Nanobody substitutions against small nuclear ribonucleoprotein G

Target, small nuclear ribonucleoprotein G from Tetrapoda: MAWLPVAEKAPLFPLSRLPRFMDKKLSLKLNGGRHVQGILRGFDPFMNLVIDECVEMATSGQQNNIGMVVIRGNSIIMLEALERV

Starting nanobody, numbered sequentially along the chain: QVQLVESGGGLVQPGGSLRLSCAASRSIDSSYLVGWYRQAPGKERESVASHSFGGYIYYADSVKGRFTISRDNAKNTVYLQMNSLKPEDTAVYYCTTISLDAGGASWGQGTQVTVSS

Predicted starting complex, target first:
Amino acid sequence: MAWLPVAEKAPLFPLSRLPRFMDKKLSLKLNGGRHVQGILRGFDPFMNLVIDECVEMATSGQQNNIGMVVIRGNSIIMLEALERV
Amino acid sequence: QVQLVESGGGLVQPGGSLRLSCAASRSIDSSYLVGWYRQAPGKERESVASHSFGGYIYYADSVKGRFTISRDNAKNTVYLQMNSLKPEDTAVYYCTTISLDAGGASWGQGTQVTVSS
Repeated sequence: MAWLPVAEKAPLFPLSRLPRFMDKKLSLKLNGGRHVQGILRGFDPFMNLVIDECVEMATSGQQNNIGMVVIRGNSIIMLEALERV
Repeated sequence: QVQLVESGGGLVQPGGSLRLSCAASRSIDSSYLVGWYRQAPGKERESVASHSFGGYIYYADSVKGRFTISRDNAKNTVYLQMNSLKPEDTAVYYCTTISLDAGGASWGQGTQVTVSS
């Protein structure tokens, strides 16, 4: 069986797909050119996400560990699974 | 800032049970994810269970079927029922919460669980 990473524009992302990303490492492109990666631990109907082990990928290449955070749904431009779903 | 206090840890034989409680210093409602993490000596802290906003529940594979997370919002308390305990469950267990309005998670000081004969 083969699969590919899923990258989708967040405003068009169906909420029904989120449960399958639970416990999976995600890559998120956010407003303002910000990029984070982490493990999906929770979500709500508005696509607010709790991301665990969150690392912000600075444009310098530096990775900043920011721990467990909430990513607001309206800040998400792109969402991609980095693991098999 | 929410302050969290865990309780209910202790020494238990393999196969035994414990119920951990986490009391929050202020109201926690459905806008909070609540969770349990654990850290064994020499290991990194790992997620054990969480109860997310929207009602979604996560368990680590190592505890599925043995541990149950629950919450009582009226009492501002989160529980972790741990059954069929194994020596590898030995760790300090931490309660955590995070809200949509918070910049980051709040953590308790932890409660020791030791599973040993």

All structures here were computed, and every statement about binding was inferred from them rather than measured.

The first trial, F53N in CDR2, was predicted to impair binding relative to the starting design, which served as the baseline. The binder's F53 had rested against target F43 and V50, and with asparagine the complex could not be modelled reliably. A small polar amide was probably a poor partner for those hydrophobic side chains.

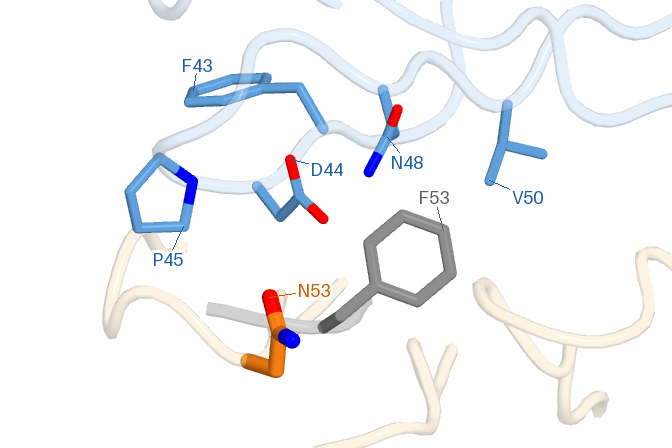
F53N near target F43, N48 and V50, with the old side chain gray, the new one orange and target residues blue. Throughout, dashed lines are the polar contacts of just the one model drawn; the text counts only contacts that most of the models share.

In trial 2, L33I/L100W was predicted to impair binding severely. Binder L33 in CDR1 had contacted target R41 and V50, while L100 in CDR3 had lain against target N48 and made a backbone hydrogen bond to R72. The variant had no dependable placement. Either isoleucine's branching near the backbone or tryptophan's bulk could have been responsible.

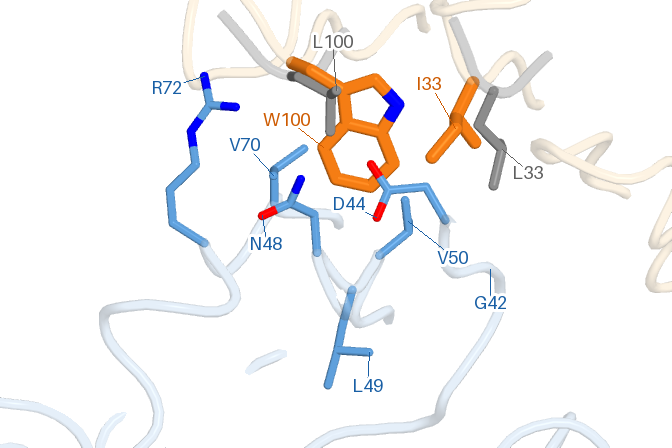
L33I/L100W with target N48, V50 and R72.

L100A alone, in trial 3, was also predicted to impair binding. Alanine could in principle keep the backbone bond to target R72, so the uncertain model suggested that leucine's side chain mattered, perhaps by covering target N48.

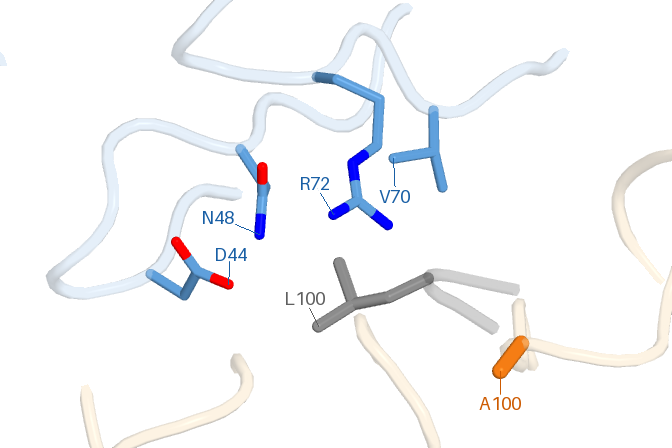
L100A with target N48, V70 and R72.

Trial 4 made A105G in CDR3, and the prediction was impaired binding. The alanine had only grazed target M68, and the glycine variant could not be placed with confidence. So faint a contact did little to explain the result.

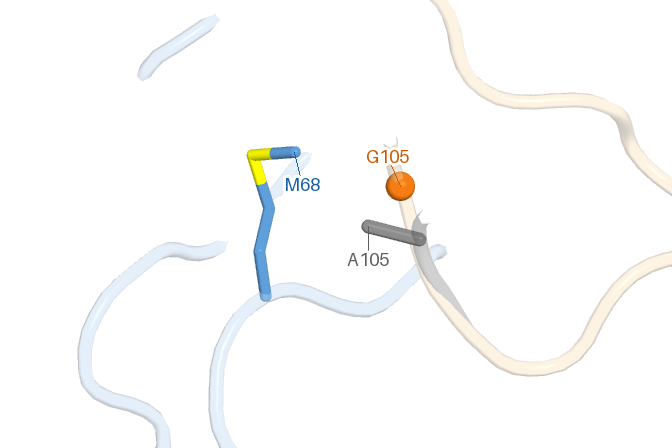
A105G beside target M68.

For L100F, in trial 5, the model predicted impaired binding and left the docking uncertain. Phenylalanine was hydrophobic like leucine, but larger and flat. Together with the alanine result, this suggested that size and shape mattered beside target N48 and R72.

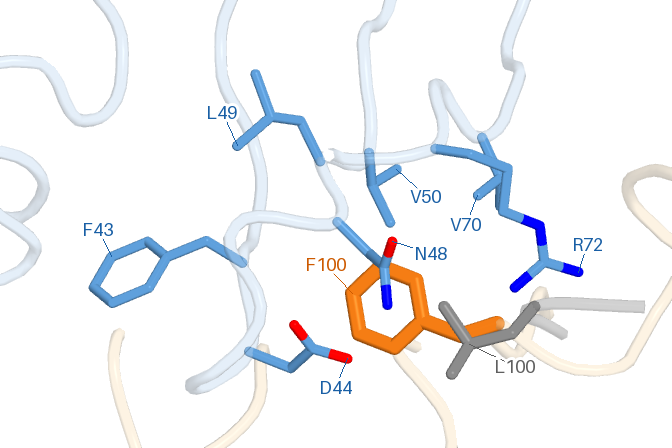
L100F with target N48, V50 and R72.

Trial 6, S52F in CDR2, was predicted to impair binding. The serine had sat in light contact with target R41, G42 and F43. A phenyl ring may have been too big so near that strand, though no reliable structure emerged to show it.

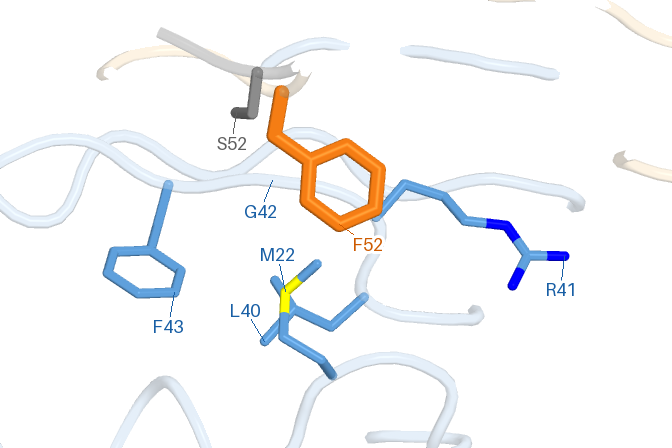
S52F laid onto the baseline pose, with target R41, G42 and F43.

F53Y followed in trial 7 and was predicted to impair binding, again without a trustworthy complex. It added only a hydroxyl to the ring that had met target F43 and V50. As with asparagine, a polar group seemed unwelcome at this position.

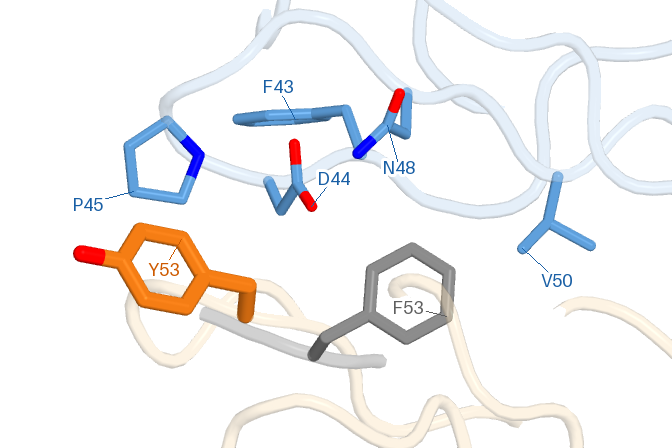
F53Y with target F43, N48 and V50.

In trial 8, S99M in CDR3 was expected to impair binding. The serine had merely brushed target V70, and the methionine variant's position on the target was unresolved. The contacts offered no clear reason.

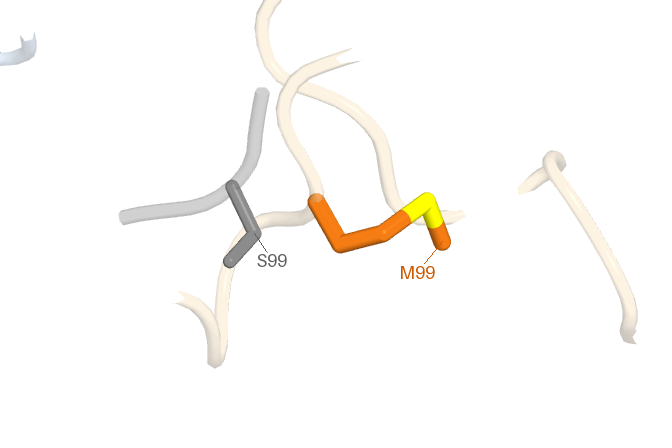
S99M, with no target residue close enough to be drawn.

Trial 9 combined S52I/A105M, which was predicted to impair binding greatly. Both small residues had been at the edge of contact, binder S52 with target R41 through F43 and binder A105 with target M68. Crowding was plausible at either site, but there was no firm model to separate the two.

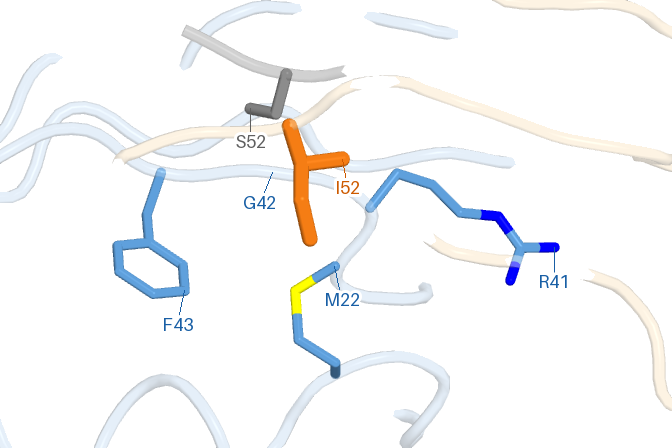
S52I laid onto the baseline pose, with target R41, G42 and F43.

Y56F/A105M, in trial 10, was likewise predicted to impair binding greatly, with no settled docking. Binder Y56 in CDR2 had leaned on target F43, and phenylalanine kept its ring. Methionine at 105 was shared with the previous trial, making it a suspect, but it was never tested alone.

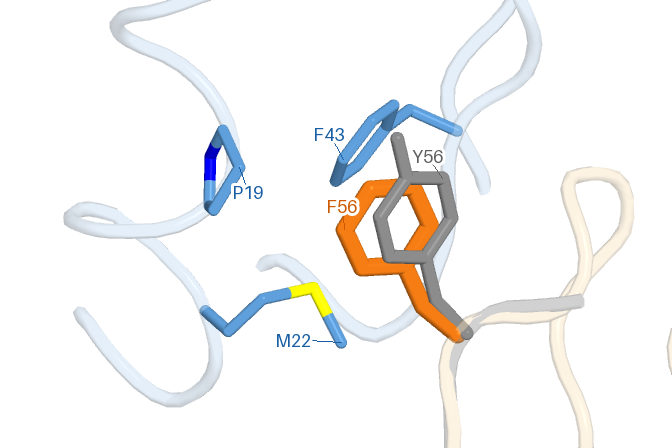
Y56F laid onto the baseline pose, with target P19, M22 and F43.

With L100E in trial 11, the prediction was impaired binding. Glutamate might have paired with target R72, but no credible complex formed in the model. It may have lost leucine's nonpolar fit against target N48 while bringing a negative charge near target D44.

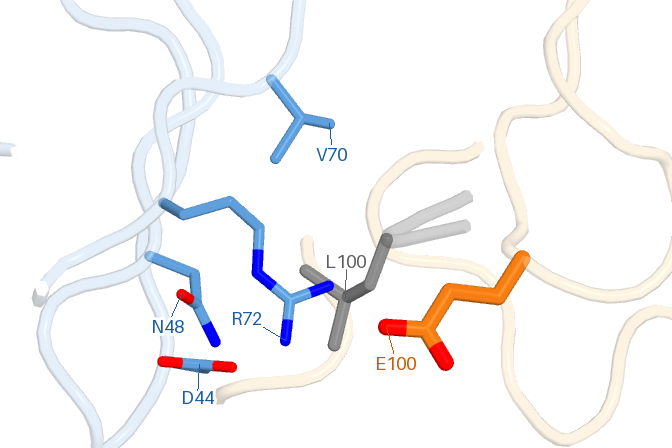
L100E laid onto the baseline pose, with target D44, N48 and R72.

Trial 12, L33F/Y56F, was predicted to improve binding and became the baseline. Binder F33 kept leucine's contacts with target R41 and V50 and added G42, where the absence of a side chain could let a ring lie close. Binder F56 kept target F43 and also reached P19 and M22, hydrophobic partners suited to a ring without a hydroxyl.

The surroundings adjusted too. Framework residues Y37 and S47 came against target R41, with Y37 hydrogen bonding to it. Binder Y37, F53 and Y58 lost their packing against target D52, F43 and R41, respectively. Neither substitution could be credited alone, although the result made A105M the likelier problem in trial 10.

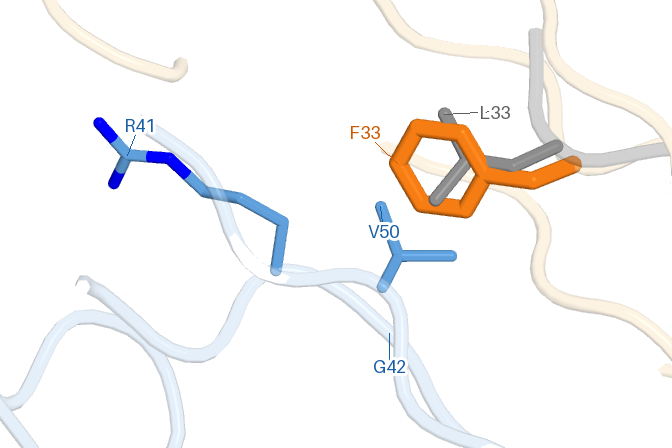
L33F with target R41, G42 and V50.

In trial 13, F33Y/I98F was predicted to impair binding sharply. Binder Y33 still met target G42 and V50 but no longer R41, and F98 in CDR3 touched the same target residues as isoleucine had: V50, M68, V69 and V70. Binder Y37 lost its hydrogen bond to target R41, and A105 came away from target M68. Two enlarged side chains sharing target V50 may have fitted poorly, but their effects could not be separated.

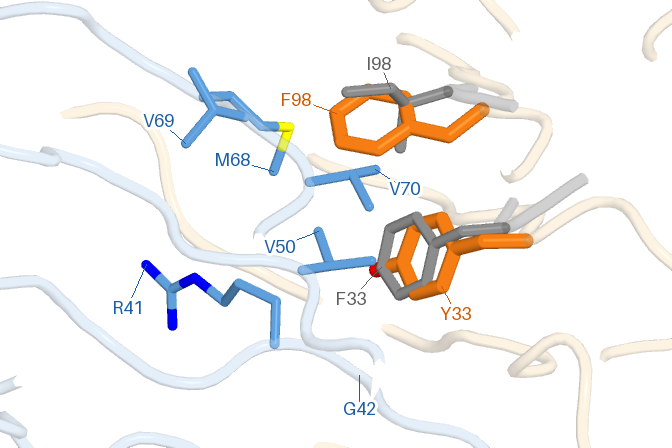
F33Y/I98F with target R41, G42, V50, M68, V69 and V70.

Trial 14 repeated A105G on the L33F/Y56F baseline, where it was predicted to improve binding and was carried forward. Alanine had pressed against target M68 in this design, whereas glycine only skimmed it. Binder Y37 moved its hydrogen bond from the side chain of target R41 to its backbone, and binder S47 bonded to target D23 through both backbone and side chain. Binder F33 gave up contact with target R41, and Y37 with target M68.

Removing the methyl group may have let the nanobody settle into this arrangement. The contrast with trial 4 showed that a substitution's predicted effect could depend on the rest of the binder.

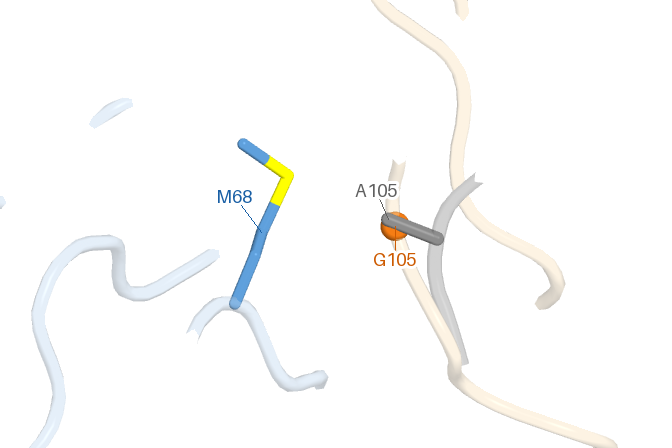
A105G beside target M68.

G103P in CDR3, trial 15, was predicted to improve binding and joined the baseline. The glycine had made no consistent contact, and proline touched target M68 only lightly. However, the neighboring binder G104 gained a backbone-to-backbone hydrogen bond with M68. Proline restricts backbone rotation, so it probably held the loop in a shape that offered this bond.

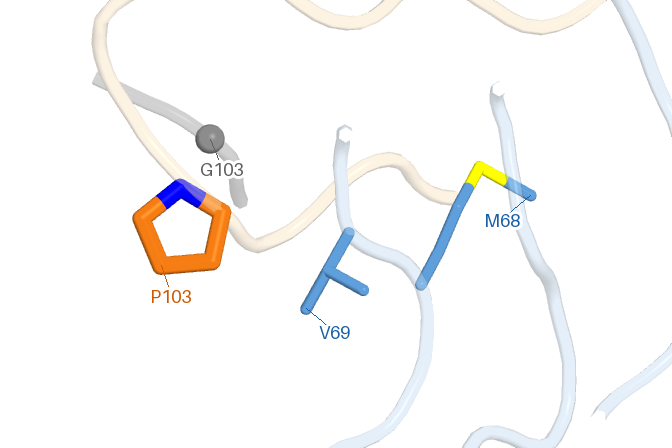
G103P with target M68 and V69.

Trial 16 made G105S, which was predicted to impair binding substantially. Serine made fuller contact with target M68 than glycine had, and the nanobody shifted. Binder S47 lost its bonds to target D23, and Y37 traded its bond with the target R41 backbone for bonds to the R41 side chain and target D52. Binder F33 also returned to target R41. This largely undid the changes of trial 14, suggesting that even a small side chain at 105 obstructed the preferred seating.

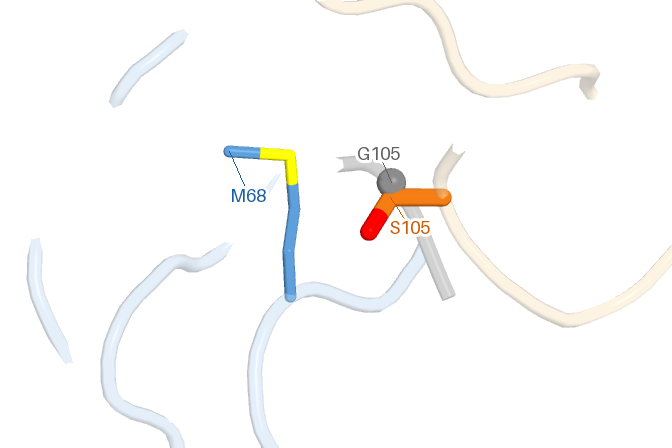
G105S beside target M68.

In trial 17, Y58W/I98K was predicted to impair binding heavily. Binder Y58 in CDR2 had covered target P19, M22 and F43, while tryptophan kept only M22 and added D23. Lysine at 98 hydrogen bonded to the backbone of target M68 and still touched M68, V69 and V70, but lost V50. The nanobody shifted, with the same exchange of framework bonds as in trial 16. Reduced hydrophobic cover and a charge among nonpolar residues were both plausible causes, and neither substitution was isolated.

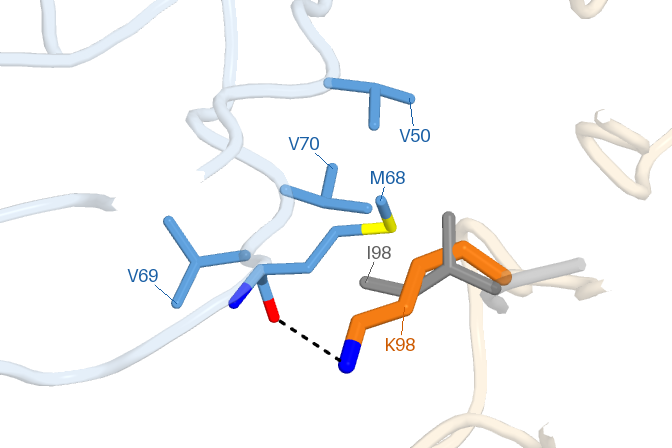
I98K with target V50, M68, V69 and V70.

The best design came from trial 15 and carried L33F/Y56F/G103P/A105G. It had a confidently modelled interface and was predicted to bind far better than the start.

Final sequence: QVQLVESGGGLVQPGGSLRLSCAASRSIDSSYFVGWYRQAPGKERESVASHSFGGFIYYADSVKGRFTISRDNAKNTVYLQMNSLKPEDTAVYYCTTISLDAPGGSWGQGTQVTVSS

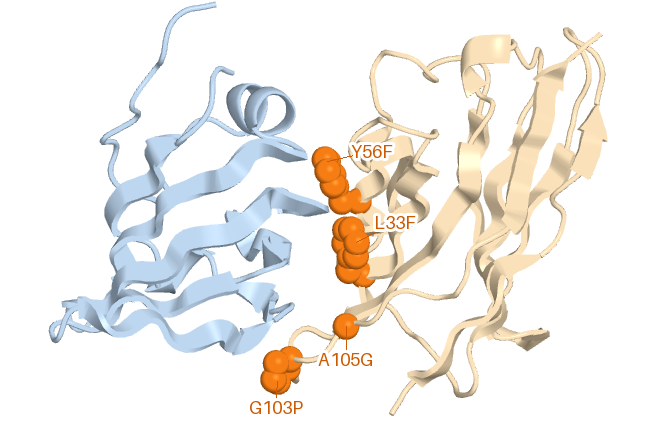
The whole final complex, with the target pale blue, the binder pale orange and side chains differing from the start as orange spheres.

Against this target, the predictions favored hydrophobic cover of two neighboring surfaces. Around target V50 and M68 through V70, that came from binder F33, F53 and I98, with T96 and W107 also against M68. Around target P19, M22 and F43 through P45, it came from the rings of binder F56 and Y58. Leucine at binder position 100, beside target N48 and R72, was preferred to every replacement tried.

The favored polar contacts joined binder Y37 and R45 to target R41, binder S47 to target D23, binder S52 to the target F43 backbone, and binder W107 to target D52. With F33 and F56 in place, the predictions also favored proline at binder 103 and glycine at 105, leaving binder G104 paired with the target M68 backbone. They argued against polar groups at binder 53, bulk at 52, methionine at 99 and, in the final design, even serine at 105. Tyrosine at 33, tryptophan at 58 and phenylalanine or lysine at 98 were disfavored too, though only tested in pairs.